Client: Which surface of the target, the autoproteolytic subunit of bacterial DNA polymerase V, does this antibody Fv cover?

Target: MNDYRVSLFLWRVPCGFPSPADDYVEAPLDLNELVIAHPAATFYVRVSGDSMKNAAICDGDIIVVDRAQDPGNNSVVMAYLNGEFTVKRLSQQEDAAYLVPENPLYPSIRVDDTADFYVWGVVTYCIHKVV

Starting design: VH: EVQLVESGGGLVQPGGSLRLSCAASGFTSDKYTMHWVRQAPGKGLEWVASIRLYNGRAYYADSVKGRFTISADTSKNTAYLQMNSLRAEDTAVYYCARSDSWISPKEFLFKYWGQGTLVTVSS VL: DIQMTQSPSSLSASVGDRVTITCRASQSIFADLAWYQQKPGKAPKLLIYSAEVLQSGVPSRFSGSRSGTDFTLTISSLQPEDFATYYCQQSLDFTVTFGQGTKVEIK

Predicted structure:
Amino acid sequence: MNDYRVSLFLWRVPCGFPSPADDYVEAPLDLNELVIAHPAATFYVRVSGDSMKNAAICDGDIIVVDRAQDPGNNSVVMAYLNGEFTVKRLSQQEDAAYLVPENPLYPSIRVDDTADFYVWGVVTYCIHKVV
Amino acid sequence: EVQLVESGGGLVQPGGSLRLSCAASGFTSDKYTMHWVRQAPGKGLEWVASIRLYNGRAYYADSVKGRFTISADTSKNTAYLQMNSLRAEDTAVYYCARSDSWISPKEFLFKYWGQGTLVTVSS
Amino acid sequence: DIQMTQSPSSLSASVGDRVTITCRASQSIFADLAWYQQKPGKAPKLLIYSAEVLQSGVPSRFSGSRSGTDFTLTISSLQPEDFATYYCQQSLDFTVTFGQGTKVEIK
């Protein structure tokens, strides 16, 4: 069994100013343990388009989709919608649910106005290559 | 405190009709999807029909399509199964079932079950 | 039209035995697989959903797993209350198919 644990620093590096290097404490981290709660029900999916860019989900990213988690209000979901899959934020209101893009150039969709709607899974992580 | 109570079972002749009811109580949402599952004596489970309450969309097993109609009255929190053109192979205990979801992957999970009502189709 | 092939159809086991039941889907169903337990004269009880997640109140001796289209229910140490019939269930594409059932009997 391969061990893919890599050190996680227990202090946080500030993005603005350089951090002093005087109290480095680290612990092992296996990314599979971090991102996979339900191995039999977790899938990696490549995303296209920019409708979720304000949620930091960009074209070409890999999202981690968990089909065993219950979607809650404001969950990011992979949803089936009238024959097509999409990634949106789920907004659950008292009498209705909406699929909400994280980009103002795209419209929200009311679930009741669709014939076939299904949350395929909850998006839990996004893997974004920074270069 | 969650309950599902089936009613309307009984003896019916082939070609006859029967209407089953499933009254739900104690649920936190009236939008949770409702289902019918049957079991012929000594046999396995067979899904029959489901209805999504938020839009009224119904789904049927091929064995009953065209003969059975599932419906719901959300004001009474009750689902119905209208069974027409009944055949001997429709003889079964009919269970009402419900998930605790209406928009998630768990929507077609049968978490809650009634006690069942027997339908006998015999001449 | 998704077929669920469950095996074995029955098995005999003793208290304390490790029991394994398999279910094969005729096509990919991802993780849309549940396991139910049914005792005679009773409605079925949900044990496992999403292939591996235990329903609340289900003992930890029950576990589920998936390899492609092959799904497994395992009882690590069989107890007297576990003698029952077990069904797998898929629900992809708004349709539901059960396996034929596996009867677990006392040896």
């Amino acid at each position: 069994m391969n061990d893919y644990r890599v050190s996680l620093f227990l202090w946080r590096v500030p993005c603005g100013f350089p951090s002093p290097a005087d109290d480095y404490v680290e612990a092992p981290l296996d990314l599979n343990e971090l991102v996979i709660a339900h191995p039999a029900a977790t899938f990696y999916v490549r995303v296209s388009g920019d409708s979720m860019k304000n949620a930091a989900i960009c074209d070409g990213d890999i999202i981690v989709v968990d089909r065993a988690q219950d979607p809650g209000n404001n969950s990011v979901v992979m949803a089936y919608l009238n024959g097509e899959f999409t990634v949106k934020r789920l907004s659950q209101q008292e009498d209705a649910a909406y699929l909400v893009p994280e980009n103002p150039l795209y419209p929200s969709i009311r679930v009741d106005d669709t014939a076939d709607f299904y949350v395929w899974g909850v998006v839990t992580y996004c893997i974004h290559k920074v270069v | 405190e969650v309950q599902l109570v089936e009613s309307g079972g009984g003896l019916v002749q082939p070609g006859g009709s029967l209407r089953l009811s499933c009254a739900a109580s104690g649920f936190t949402s009236d939008k949770y999807t409702m289902h019918w599952v049957r079991q012929a004596p000594g046999k396995g489970l067979e899904w029959v029909a489901s209805i999504r309450l938020y839009n009224g969309r119904a789904y049927y097993a091929d064995s009953v399509k065209g003969r059975f109609t599932i419906s719901a009255d959300t004001s009474k929190n009750t689902a119905y199964l209208q069974m027409n053109s009944l055949r001997a192979e429709d003889t079964a205990v009919y269970y009402c079932a419900r998930s605790d979801s209406w928009i998630s992957p768990k929507e077609f999970l049968f978490k809650y079950w009634g006690q069942g009502t027997l339908v006998t189709v015999s001449s | 039209d998704i077929q669920m092939t469950q095996s074995p159809s029955s098995l005999s086991a003793s208290v304390g035995d490790r029991v394994t039941i398999t279910c094969r889907a005729s096509q990919s169903i991802f993780a849309d697989l549940a396991w139910y337990q049914q005792k005679p004269g009773k409605a079925p009880k949900l044990l496992i959903y999403s292939a591996e997640v235990l329903q609340s109140g289900v003992p930890s001796r029950f576990s589920g797993s998936r390899s492609g289209t092959d799904f497994t229910l395992t009882i690590s140490s069989l107890q007297p209350e576990d003698f029952a019939t077990y069904y797998c269930q898929q629900s992809l594409d708004f349709t539901v198919t059960f396996g034929q059932g596996t009867k677990v009997e006392i040896k």

Consultant: It covers the strand from Phe117 to Trp120, the loop preceding it, and patches around Ala40, Arg67 and Asp95. Every structure and verdict here comes from computation, with no affinity measured. Numbering is sequential along each chain; residues marked heavy or light are the antibody's, and the rest are the target's.

Client: What about heavy Y54L with light A31W? The tyrosine rests against Val111 and Asp112, the alanine against Ala41.

Consultant: Predicted affinity decreases sharply, and no reliable binding geometry emerges. Tryptophan may be too bulky there, but the mutations are not separated.

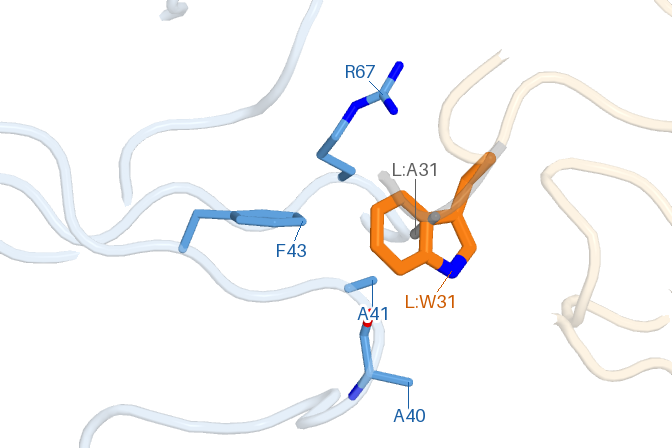
Light A31W near Ala41, Phe43 and Arg67, with the old side chain gray, the new orange and target residues blue. These views use one predicted model apiece and draw its polar contacts as dashes; the text counts only contacts that most of the models share.

Client: And heavy K31Y/P105I? The lysine hydrogen-bonds to the Asp95 backbone, and the proline touches Val119.

Consultant: The pair is predicted to be deleterious. The antibody's placement is too uncertain for contacts to explain why.

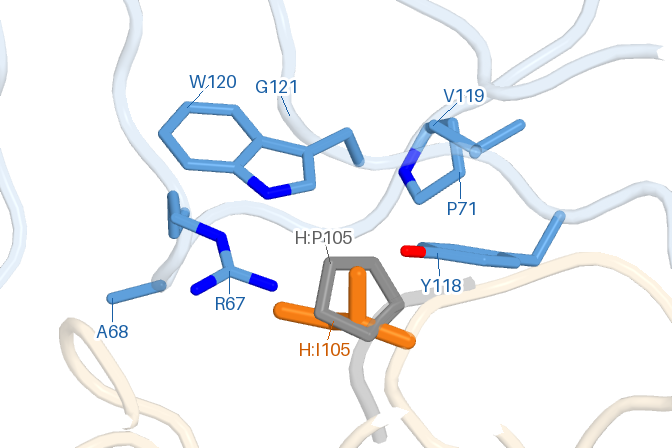
Heavy P105I near Arg67, Val119 and Trp120.

Client: What of heavy N55S with light A31S? The asparagine grazes Thr114 and Ala115; the alanine touches Ala41.

Consultant: Computed binding goes up, making this the current lead. Heavy Ser55 hydrogen-bonds to Asp113, while light Ser31 keeps Ala41, reaches Phe43 and hydrogen-bonds to Arg67. Small polar side chains may suit both spots.

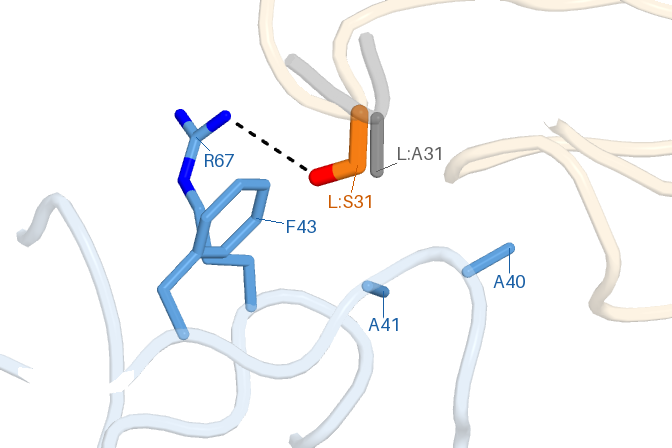
Light A31S near Ala41, Phe43 and Arg67.

Client: Heavy Asp30 has no lasting target contact. What does D30S do?

Consultant: It is predicted to be neutral, so it is not kept. Serine makes no lasting contact either.

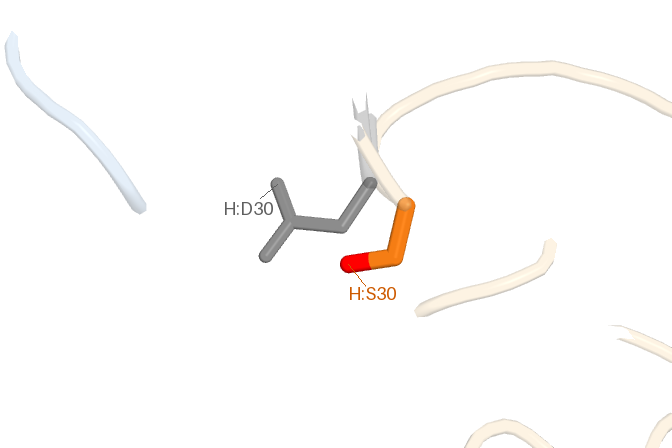
Heavy D30S, with no target residue close enough to draw.

Client: How about heavy K31F/P105D? The lysine now bonds to the Gln93 and Glu94 backbones, and the proline touches Pro71.

Consultant: This variant is predicted to be tolerated, without displacing the current lead. Phenylalanine lies against Glu94 and Asp95, while aspartate forms a salt bridge with Arg67 and a backbone bond with Val119. Those gains may offset the lysine's lost bonds.

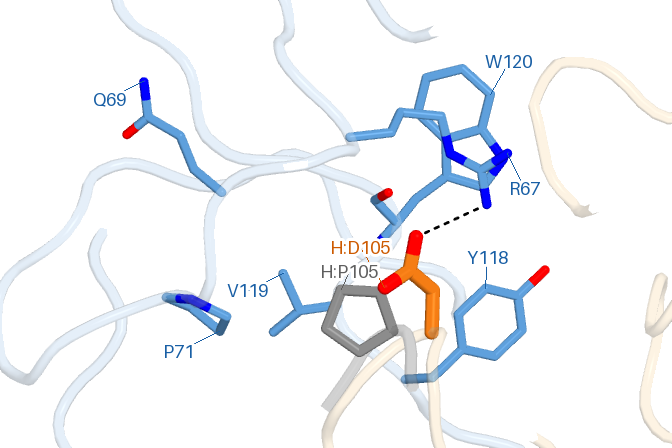
Heavy P105D near Arg67, Pro71 and Val119.

Client: And heavy S55H with light F94N? The serine bonds to Asp113; the phenylalanine contacts Tyr80, Asp116 and Tyr118.

Consultant: They are predicted to destabilize the complex severely, leaving no trustworthy pose. Lost aromatic packing, crowding by histidine, or both could be responsible.

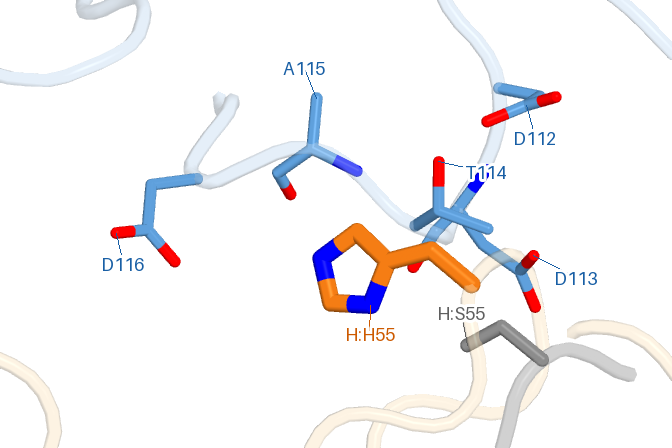
Heavy S55H, laid onto the earlier design's pose, near Asp113 and Thr114.

Client: What about heavy K106P with light I29L? The lysine pairs with Asp70, and the isoleucine brushes Arg67.

Consultant: Predicted affinity decreases. Proline loses the salt bridge while leucine still brushes Arg67, so the missing charge is the likelier cause.

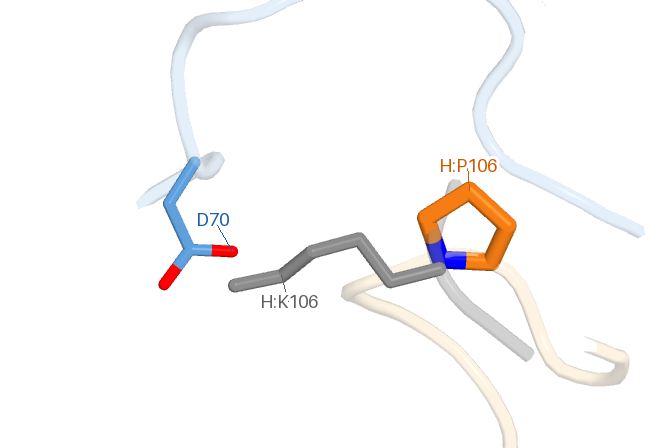
Heavy K106P near Asp70.

Client: Take heavy K31V/S55H, replacing residues that bond to the Gln93 and Glu94 backbones and to Asp113, respectively.

Consultant: Computed binding goes down steeply, with no dependable pose. Both variants containing heavy His55 fare badly, suggesting a poor fit for its ring, though neither isolates it.

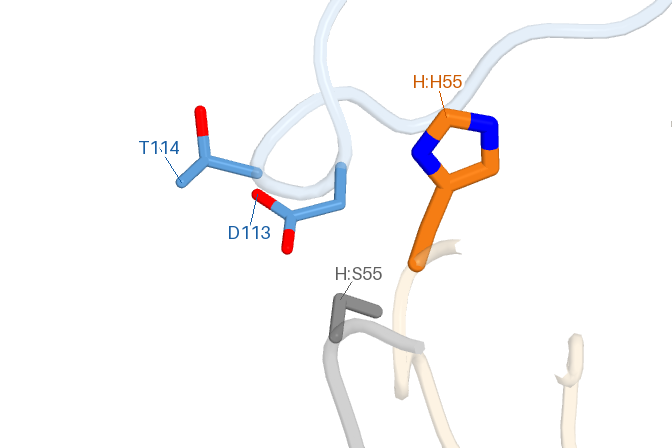
Heavy S55H near Asp113 and Thr114.

Client: And heavy S55N/P105N? The serine contacts Asp113 and Thr114, the proline Pro71.

Consultant: This is predicted to stabilize the complex and becomes the current lead. Restored heavy Asn55 bonds to the Asp113 backbone. Heavy Asn105 bonds to the Arg67 and Trp120 backbones and pairs main chains with Val119. Unlike proline, asparagine can donate hydrogen bonds from both backbone and side chain, which plausibly helps beside a strand.

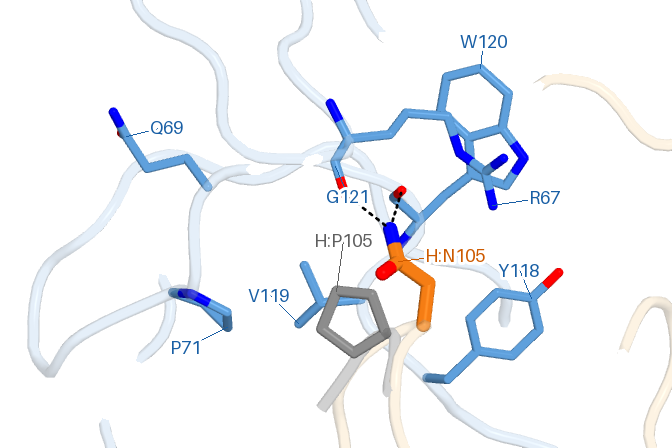
Heavy P105N near Arg67, Val119 and Trp120.

Client: What happens with heavy N105D and light D32A? The asparagine bonds to Arg67, Val119 and Trp120; the aspartate pairs with Arg67.

Consultant: The combination is predicted to be highly damaging. Heavy Asp105 takes up a salt bridge with Arg67 and keeps Val119 but loses the other backbone bonds, while light Ala32 hardly reaches Arg67. Since heavy Asp105 appears in an earlier tolerated variant, I suspect the light aspartate matters, alongside the asparagine's bonds.

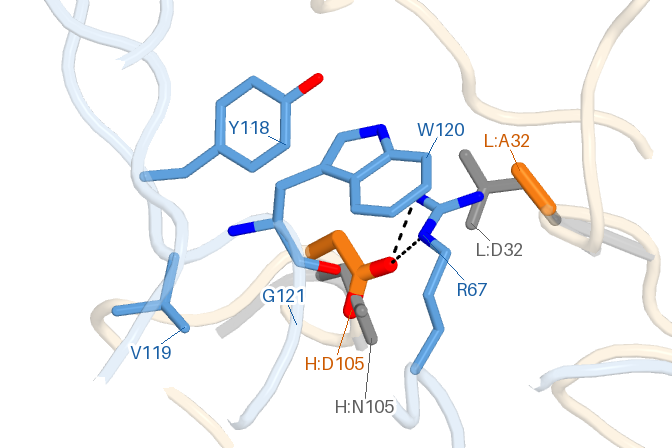
Heavy N105D and light D32A near Arg67, Val119 and Trp120.

Client: How does light S50Y/D93M fare? The serine touches Ala68, and the aspartate skims Tyr118.

Consultant: It is predicted to be deleterious. Tyrosine contacts Arg67 and Ala68, and methionine reaches Tyr80, but heavy Ile103 loses Leu90 and its backbone bond with Val119. The added bulk may shift the antibody off the strand.

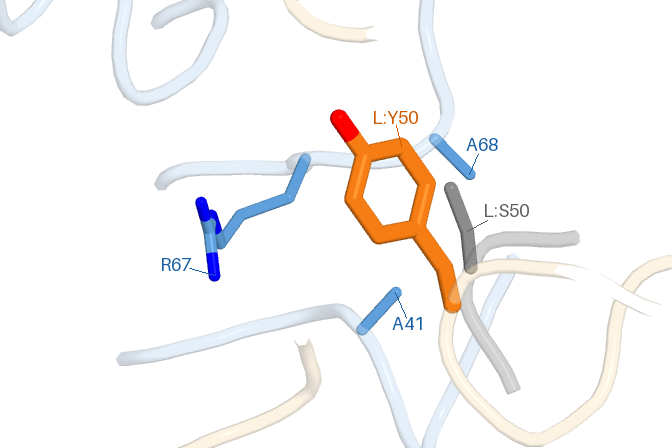
Light S50Y near Arg67 and Ala68.

Client: What about heavy Y54L alone? The tyrosine now only grazes Val111 and Asp112.

Consultant: Predicted affinity increases, and this is now the current lead. Leucine merely brushes Asp113, but heavy Arg52 gains contact with Asp113, heavy Arg57 with Thr114, and heavy Tyr59 bonds to Asp116. A smaller residue may let its neighbours settle closer. That points to light Trp31 as the first variant's problem, although the background differs.

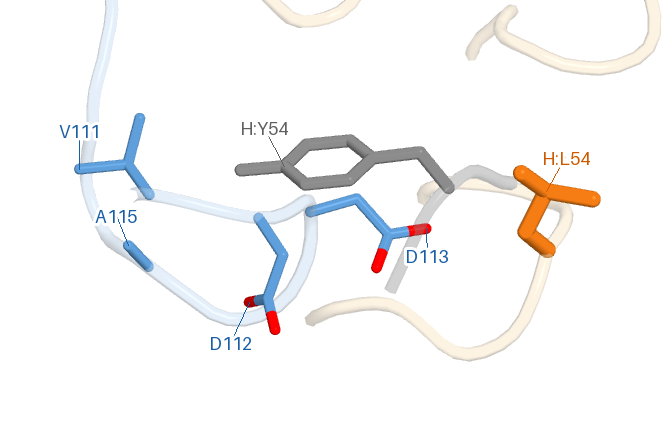
Heavy Y54L near Val111, Asp112 and Asp113.

Client: And heavy R57N? The arginine forms a salt bridge with Asp116, touches Thr114 and bonds to the Asp113 backbone.

Consultant: Computed binding goes down markedly. Asparagine only skims Thr114 and Ala115, and heavy Arg52 loses contacts too. This acidic loop seems to need arginine's reach and charge.

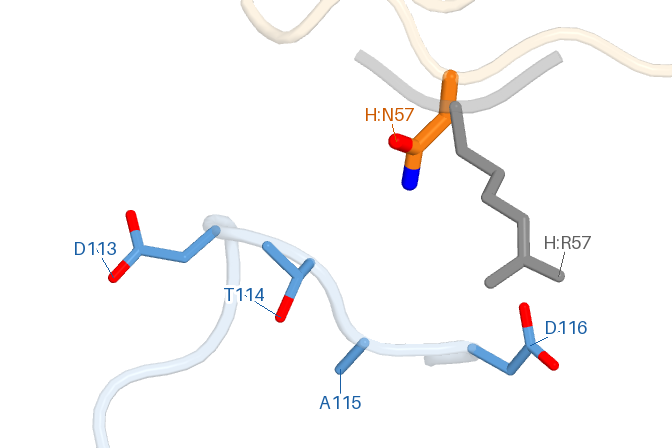
Heavy R57N near Asp113, Thr114 and Asp116.

Client: What does heavy D30S do in this background, where the aspartate still lacks a stable contact?

Consultant: Predicted affinity is essentially unchanged, and the current lead stays. Serine also remains away from the target.

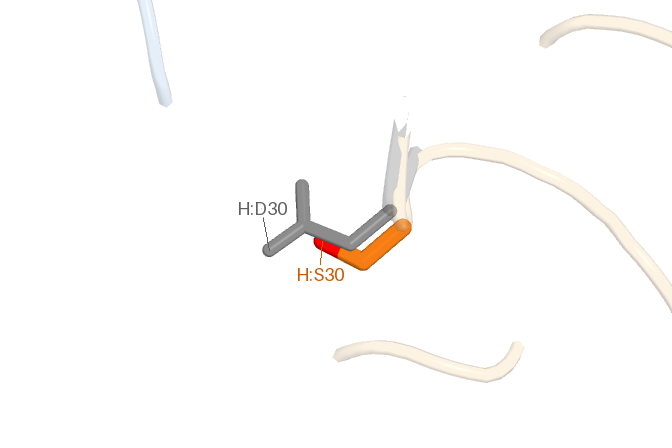
Heavy D30S, with no target residue within drawing range.

Client: And light D93S? The aspartate only brushes Tyr80 and Tyr118.

Consultant: It is predicted to destabilize the complex. Serine holds no contact, and heavy Arg52, Arg57 and Tyr59 loosen their grip on the acidic loop. The local contacts do not explain that distant effect.

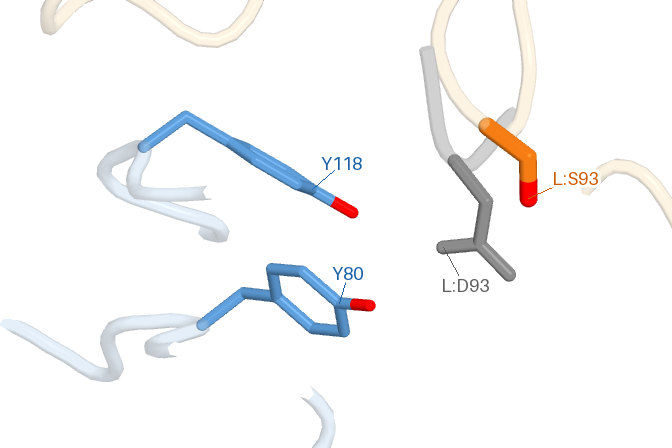
Light D93S near Tyr80 and Tyr118.

Client: What of heavy L109P, where the leucine makes no consistent target contact?

Consultant: Predicted affinity decreases greatly. Proline makes none either, yet heavy Arg52 and Arg57 lose contacts. Its rigid ring may distort CDR-H3 and shift the whole interface.

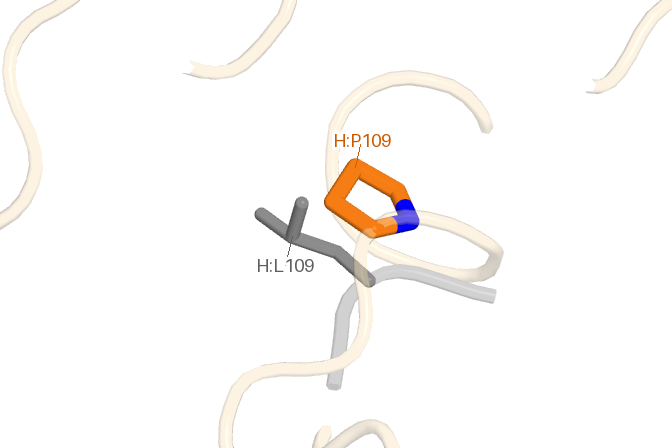
Heavy L109P, with no target residue near enough to show.

Client: And heavy I103T? The isoleucine nestles against Gln92, Ala97 and Phe117, and its backbone bonds to Val119.

Consultant: That is predicted to be very damaging, and no credible pose results. Smaller, polar threonine probably serves this largely hydrophobic patch poorly.

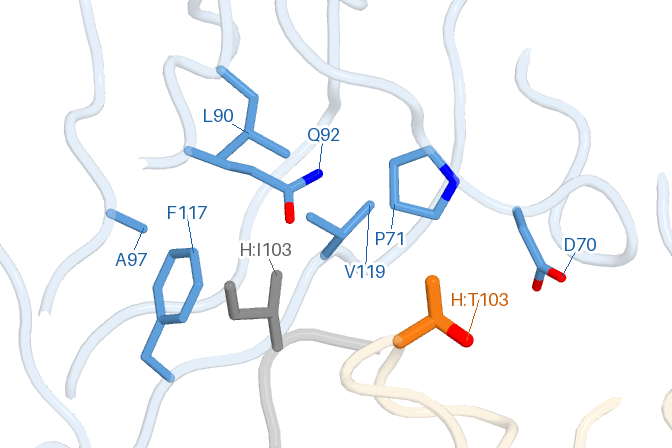
Heavy I103T, laid onto the earlier design's pose, near Gln92, Ala97, Phe117 and Val119.

Client: Which design comes out best overall?

Consultant: The one carrying heavy Y54L/P105N and light A31S. Its predicted binding is far better than the starting design's, with moderate confidence in the modelled interface.

Final design: VH: EVQLVESGGGLVQPGGSLRLSCAASGFTSDKYTMHWVRQAPGKGLEWVASIRLLNGRAYYADSVKGRFTISADTSKNTAYLQMNSLRAEDTAVYYCARSDSWISNKEFLFKYWGQGTLVTVSS VL: DIQMTQSPSSLSASVGDRVTITCRASQSIFSDLAWYQQKPGKAPKLLIYSAEVLQSGVPSRFSGSRSGTDFTLTISSLQPEDFATYYCQQSLDFTVTFGQGTKVEIK

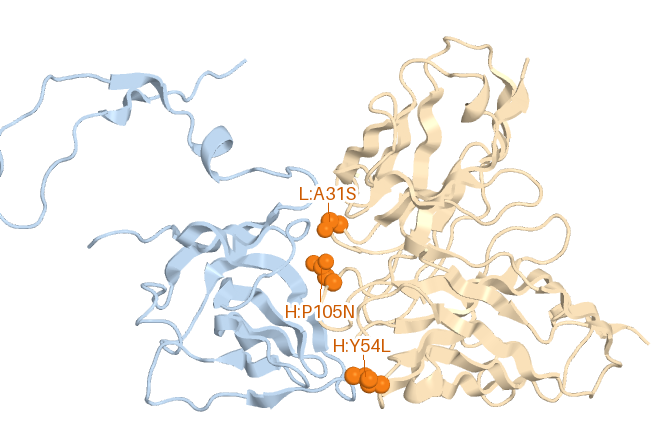
The final complex, with the target pale blue, the binder pale orange and side chains differing from the start as orange spheres.

Client: So what does this target want from a binder?

Consultant: The predictions favor a CDR-H3 that pairs backbones with Val119, with hydrophobic isoleucine at heavy 103 and hydrogen-bonding asparagine at heavy 105. They favor complementary charges: heavy Arg57 for Asp116 and, judging from paired mutations, heavy Lys106 for Asp70 and light Asp32 for Arg67. Heavy Arg52 holds the acidic loop, while heavy Trp102 and light Phe30 and Phe94 supply aromatic packing, though none is varied alone. Small, polar serine appears to suit light 31, leucine is preferred to tyrosine at heavy 54, and light Asp93 is worth keeping. The predictions argue against threonine at heavy 103, asparagine at heavy 57, proline at heavy 109 and, more tentatively, bulky rings at heavy 55, light 31 and light 50.